Refining a minibinder against a Flavobacteriales DUF7793 protein

The target is a DUF7793 domain-containing protein from a Flavobacteriales bacterium, or possibly one domain of it. All structures and binding outcomes here come from computer prediction, not from measurement.

Target sequence: MDRSILTMAARMMLTDDGRIIEVRFHEGRDLDVPGLMEVQKRRGELTRARCGMLSIFPPGTLSELAVMDVDFFGETNANEQLIALAIVTADDLGEAMSSLYYGYHPQAFPTRIFRDGPEARGWLLEMIARDGV

Starting minibinder: MSRKVTKEDLEEILEELEEIYDEVVELIKDDEEKRETIKRVLDVLKKEIENASDEEFAEVFRKVLNFMSILYFLRDKFKEEKQ

The 83-residue binder meets the target with its second and third helices. On helix 2, T37, V41, V44 and L45 line a largely nonpolar helical stretch of the target, from D92 to L100. On helix 3, I70, F73 and L74 cover target L65, M68 and Y104, while N66 hydrogen-bonds to the backbone of target S63. Binder R62 and K77 form salt bridges with target D30 and D69, respectively. Each candidate is made from the best design so far, called the template, and is compared with it.

1. T37I with K63Q is predicted to be advantageous. On helix 2, I37 lies against target S99 and L100 as threonine did, but a hydrocarbon replaces the hydroxyl. On helix 3, Q63 keeps lysine's contacts with target L62 and L93 without the charge. Binder F67 and S69 join the interface, while R40 and F78 loosen. Both swaps plausibly suit their greasy surroundings, though their effects cannot be separated. This candidate becomes the template.

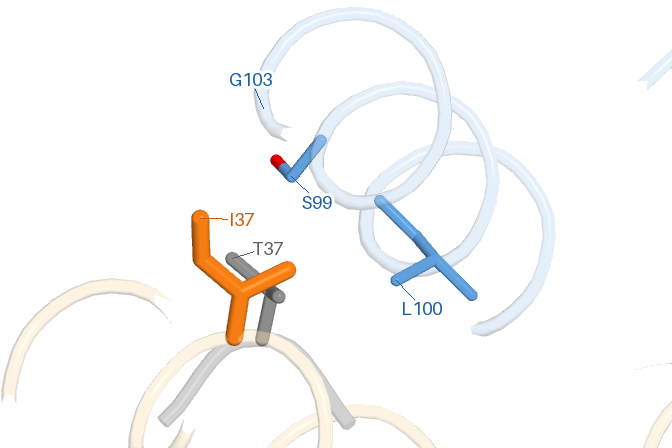
T37I beside target S99, L100 and G103, with the old side chain in gray, the new one in orange and target residues in blue. These views use one predicted model apiece and draw its polar contacts as dashes; the discussion ignores those that don't recur across predictions.

2. V44T with S69M scores far below the template. V44 rested on target D92 and L93, whereas the similarly sized but polar threonine only grazes D92. Methionine at binder position 69 makes less contact with target L65 than serine did, despite its length. Weaker packing on both helices may explain the drop, and neither swap is kept.

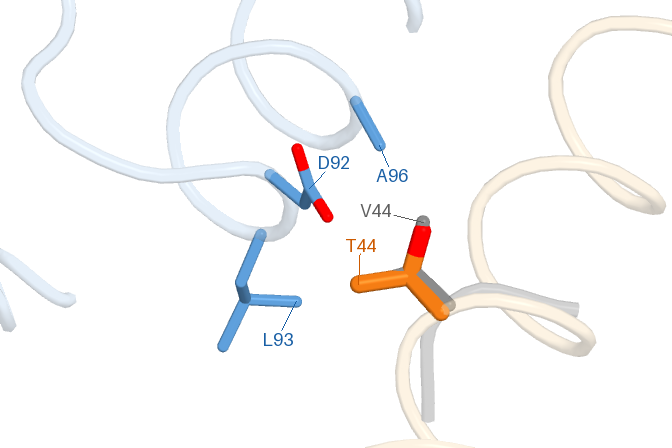
V44T with target D92, L93 and A96.

3. R40F and S69E together are expected to hurt badly. F40 settles against target E95 and A96, in a region arginine only brushed, and the new glutamate still touches target L65. The added packing does not explain the loss. Possibly, removing a positive charge and adding a negative one suits this acidic target poorly. The template stays.

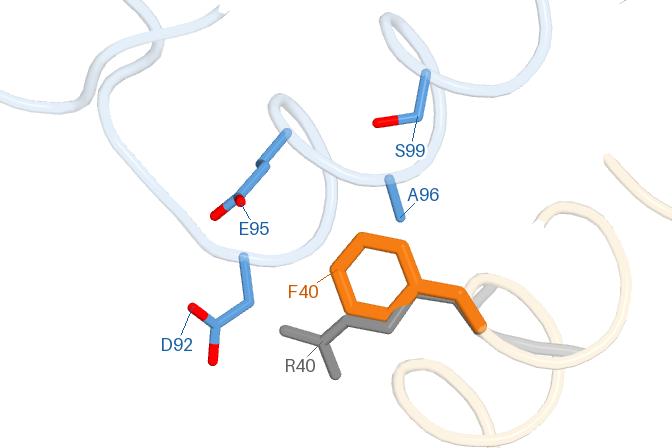
R40F near target D92, E95, A96 and S99.

4. V41I with K77R is predicted to be damaging. The larger I41 meets the same target residues as valine: A96, M97 and L100. R77 pairs with target D69, where the template's lysine leaned on Y104. Binder K34 gains contacts, but F67, S69 and F73 each lose some packing, which suggests that helix 3 sits less snugly. Both swaps are dropped.

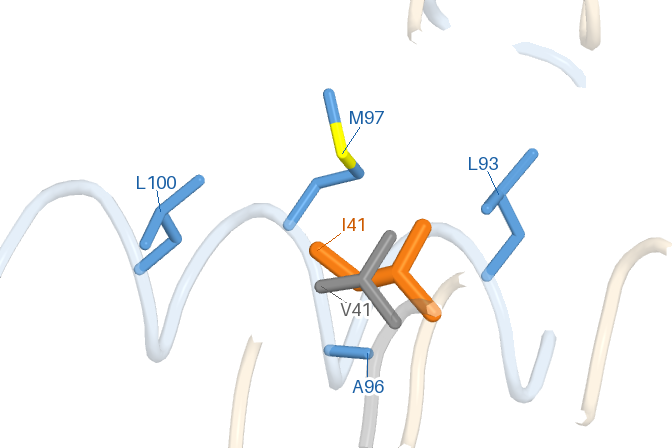
V41I among target L93, A96, M97 and L100.

5. The pair K34R and F57Y scores above the template. On helix 2, K34 only skimmed target G103, and arginine makes no lasting contact. Position 57, on helix 3, stays off the target with either ring. The contacts therefore offer no explanation, although an effect on the binder's own fold is possible. Both swaps enter the template.

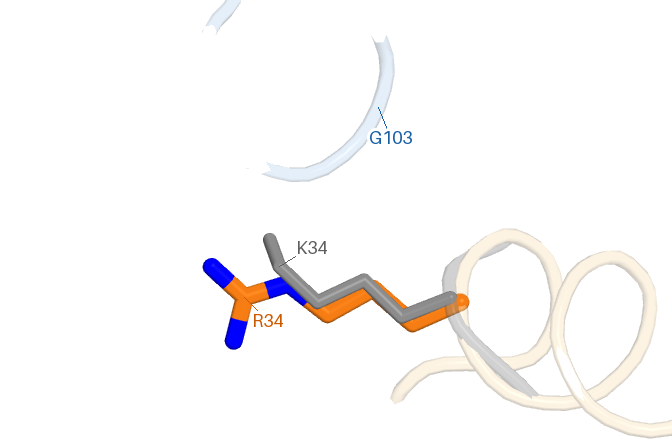
K34R near target G103.

6. V41M with K77V is predicted to be severely damaging. No reliable bound arrangement emerges, so the new contacts are unknown. In the template, V41 fits against target A96 and M97, and K77 both pairs with target D69 and touches Y104. Methionine may crowd the first site, and valine has neither the charge nor the reach for the second. The template is unchanged.

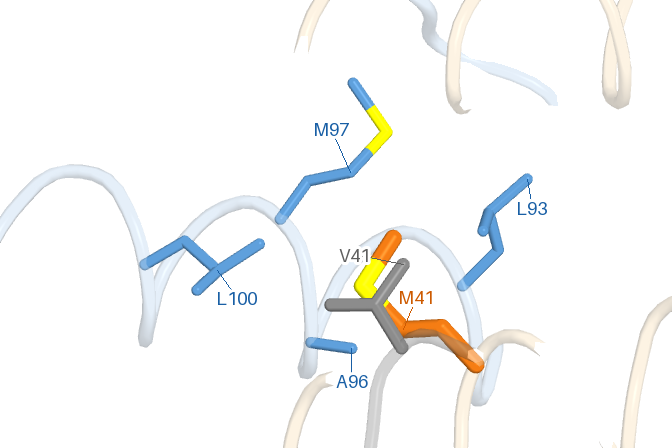
V41M with target L93, A96, M97 and L100.

7. Combining R40A and V41F gives a candidate that scores far below the template. Alanine gives up arginine's faint contact with target A96. F41 spreads beyond valine's footprint to target L93 and L100, so touching more residues is no guarantee of a better design. Every larger residue tried at position 41 appears in a poorer candidate, hinting at limited room, though each came with a second swap. Neither swap is retained.

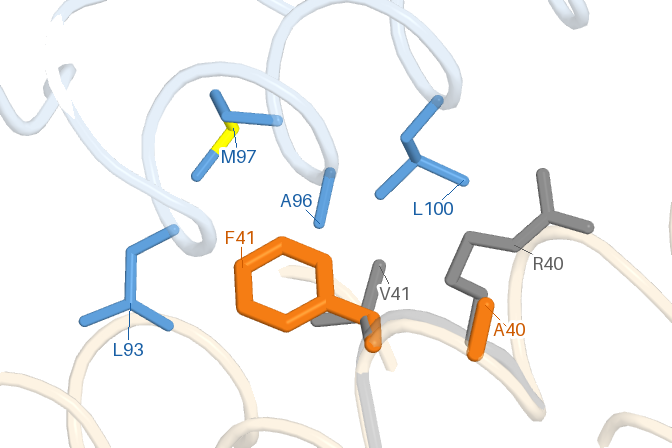
V41F and R40A, shown with target L93, A96, M97 and L100.

8. I38L with Q63L is expected to hurt greatly. The model cannot place this binder on the target with confidence. Previously, I38 on helix 2 lightly touched target L100, and Q63 lay against target L62 and L93. Leucine looks like a natural match for these neighbors, and the old contacts do not reveal what goes amiss. Both swaps are discarded.

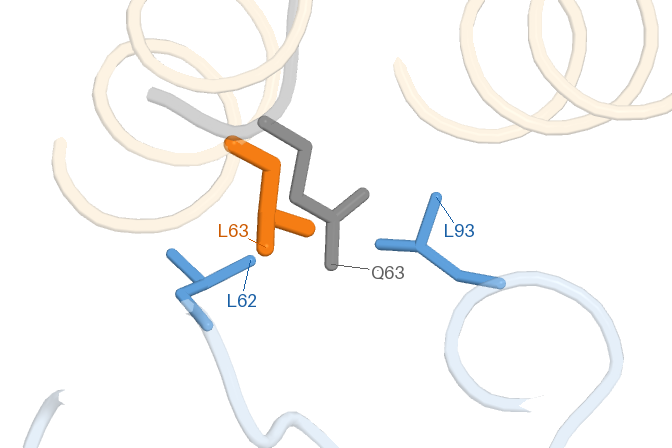
Q63L beside target L62 and L93.

9. I70K, on its own, is predicted to be advantageous. Isoleucine at this helix 3 position touched target M68. Lysine keeps that contact, extends to target L65 and M97, and hydrogen-bonds to both the side chain and backbone of target S63. Binder F67 also picks up target M97, while R62 leaves target L62. Lysine probably suits the site because its hydrocarbon stem can line a nonpolar surface while its amine reaches a polar loop. The swap joins the template.

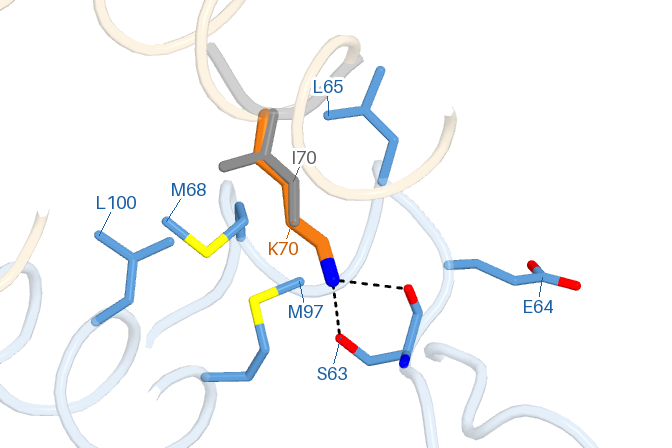
I70K with target S63, E64, L65, M68, M97 and L100.

10. F73M with L74Y scores well below the template, a large drop. On helix 3, F73 spanned target L65, M68, D69 and Y104, but methionine holds only the first two. Y74 keeps leucine's contact with target Y104, adds M68 and L100, and hydrogen-bonds to the L100 backbone. Binder R40 gains a salt bridge to target E95 as K77 loses its own to D69. The gains seem not to repay the lost ring at 73, or tyrosine may be too bulky at 74. The template stands.

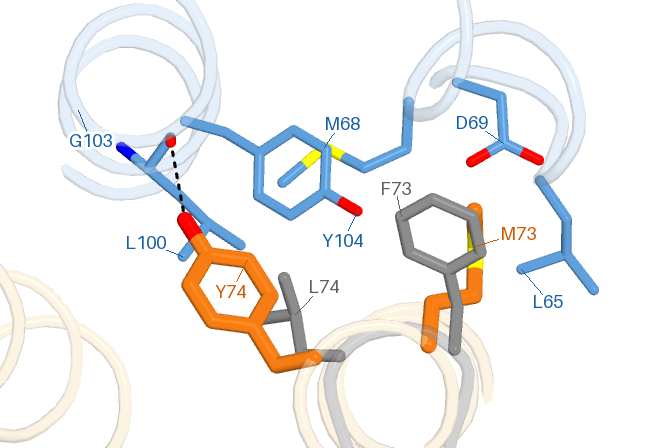
F73M and L74Y with target L65, M68, D69, L100, G103 and Y104.

11. The single swap F73Y is predicted to be tolerated, scoring about level with the template. Tyrosine preserves the ring's packing and adds a hydrogen bond to target D69, but binder K77 loses its salt bridge to that same aspartate. One polar interaction appears simply to replace another. The template keeps F73.

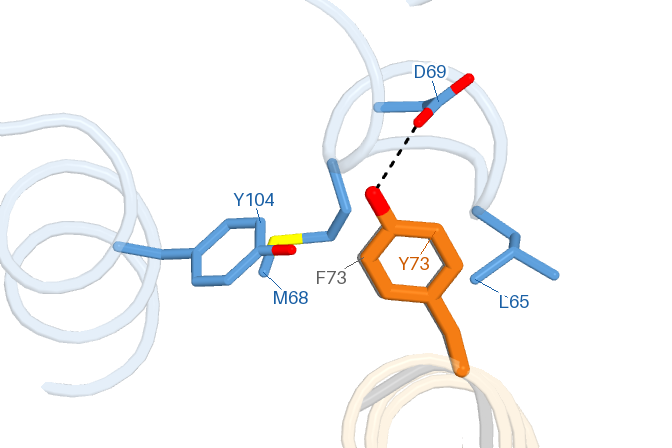
F73Y against target L65, M68, D69 and Y104.

12. Q63D and F67I, both on helix 3, are expected to hurt. D63 touches target L62 as well as L93, placing a negative charge beside leucines. I67 retains target M97 but trades phenylalanine's contact with L100 for L93. Despite new polar contacts from binder R34 and R40, V41 and L45 lose packing and R62 parts from target D30. Charge repulsion or the missing ring could be responsible. Neither swap is carried forward.

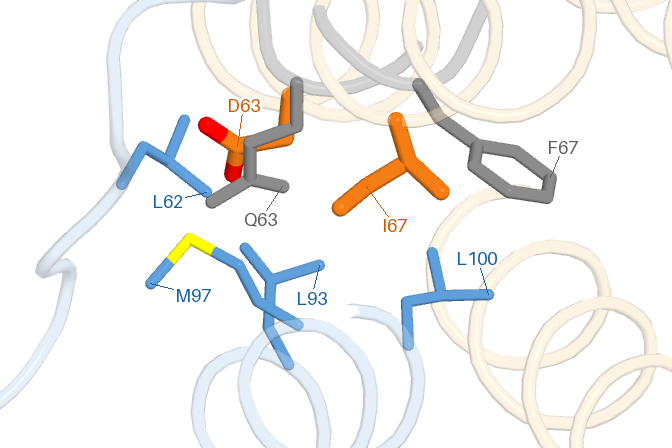
F67I and Q63D with target L62, L93, M97 and L100.

13. E15K with L27I leaves the predicted outcome essentially unchanged. Both positions are on helix 1 and make no sustained target contact before or after, which probably explains why even a charge reversal passes. Binder K70 slips off target M97 without apparent cost. The template remains as it was.

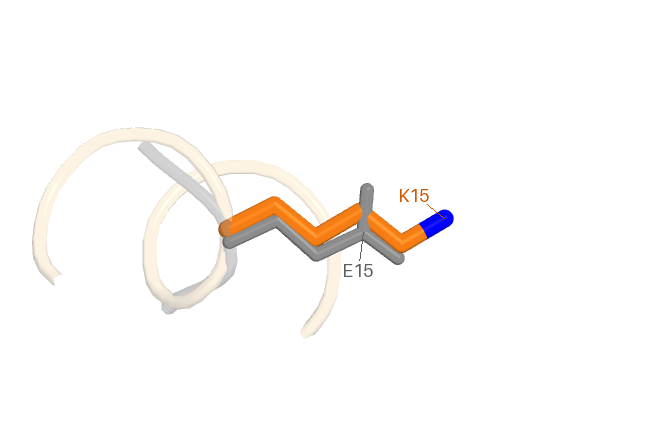
E15K, with no target residue close enough to be drawn.

14. E59Q is predicted to be tolerated, with no clear gain. Glutamate at this helix 3 position made no regular contact, and glutamine just grazes target G60. The charge here seems to matter little, and the swap is not adopted.

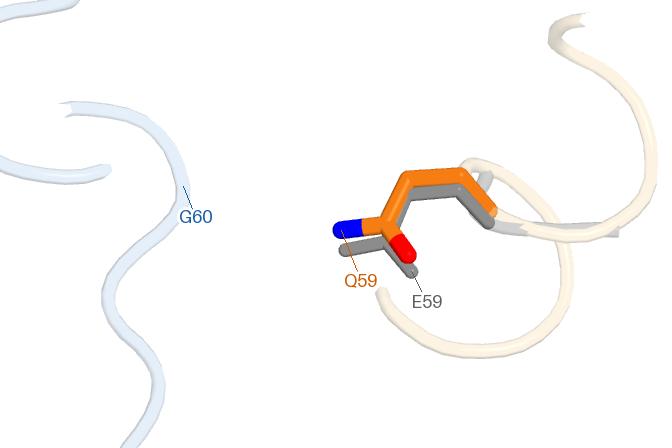
E59Q near target G60.

15. A candidate carrying L45M and R62K scores below the template. M45 still meets target L93, and K62 preserves the salt bridge to target D30 while also touching L62. However, binder V41 and F67 both lose target M97. These conservative swaps may disturb the central packing even while keeping their own partners. Both are set aside.

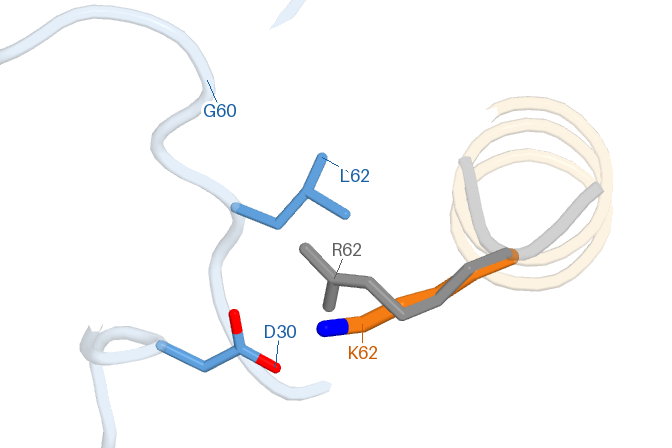
R62K with target D30, G60 and L62.

16. R62H with L74I is predicted to be strongly damaging. Histidine, shorter than arginine and mostly uncharged, makes only glancing contact with target D30 and L62, and the salt bridge disappears. I74 still meets target Y104, but binder K70 loses target L65. The broken charge pair is a plausible cause, though isoleucine's different branching may contribute. The template is retained.

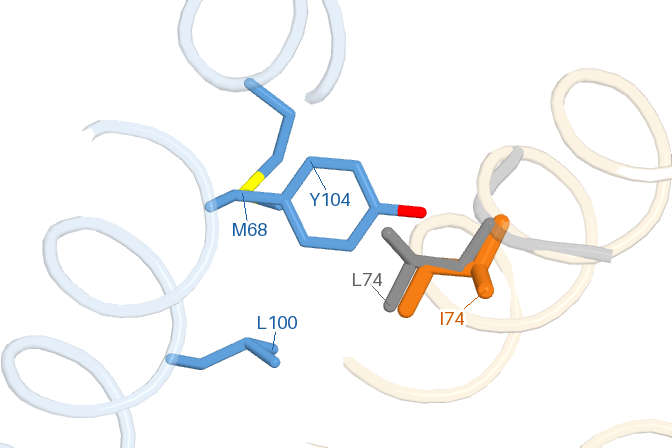
L74I with target M68, L100 and Y104.

The best design overall is candidate 9, which carries K34R, T37I, F57Y, K63Q and I70K. It scores far above the starting design, and its interface is modelled with confidence.

Final sequence: MSRKVTKEDLEEILEELEEIYDEVVELIKDDEERREIIKRVLDVLKKEIENASDEEYAEVFRQVLNFMSKLYFLRDKFKEEKQ

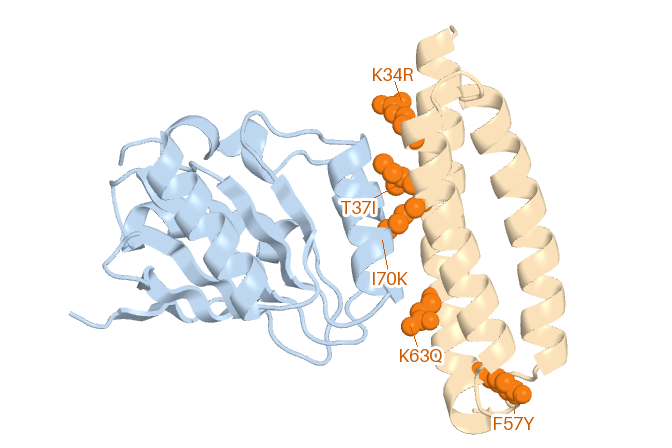
The whole final complex, with the target in pale blue, the binder in pale orange and side chains that differ from the start as orange spheres.

For this target, the predictions favor compact aliphatic side chains along binder helix 2: I37, V41, V44 and L45, facing the target's D92 to L100 stretch. On helix 3, they favor phenylalanine at 67 over target M97 and L100, phenylalanine or tyrosine at 73 over target L65 and M68, and leucine at 74 against target Y104. The clearest single gain is lysine at 70, which combines packing with hydrogen bonds to target S63. Around these, the best design uses neutral, polar Q63, N66 and S69, with positive R62 and K77 opposite target D30 and D69.

The predictions discourage extra bulk at binder position 41, a polar residue at 44, acids at 63 or 69, and giving up the rings at 67 and 73 or the charges at 62 and 77. These cautions all come from paired swaps, so each is tentative.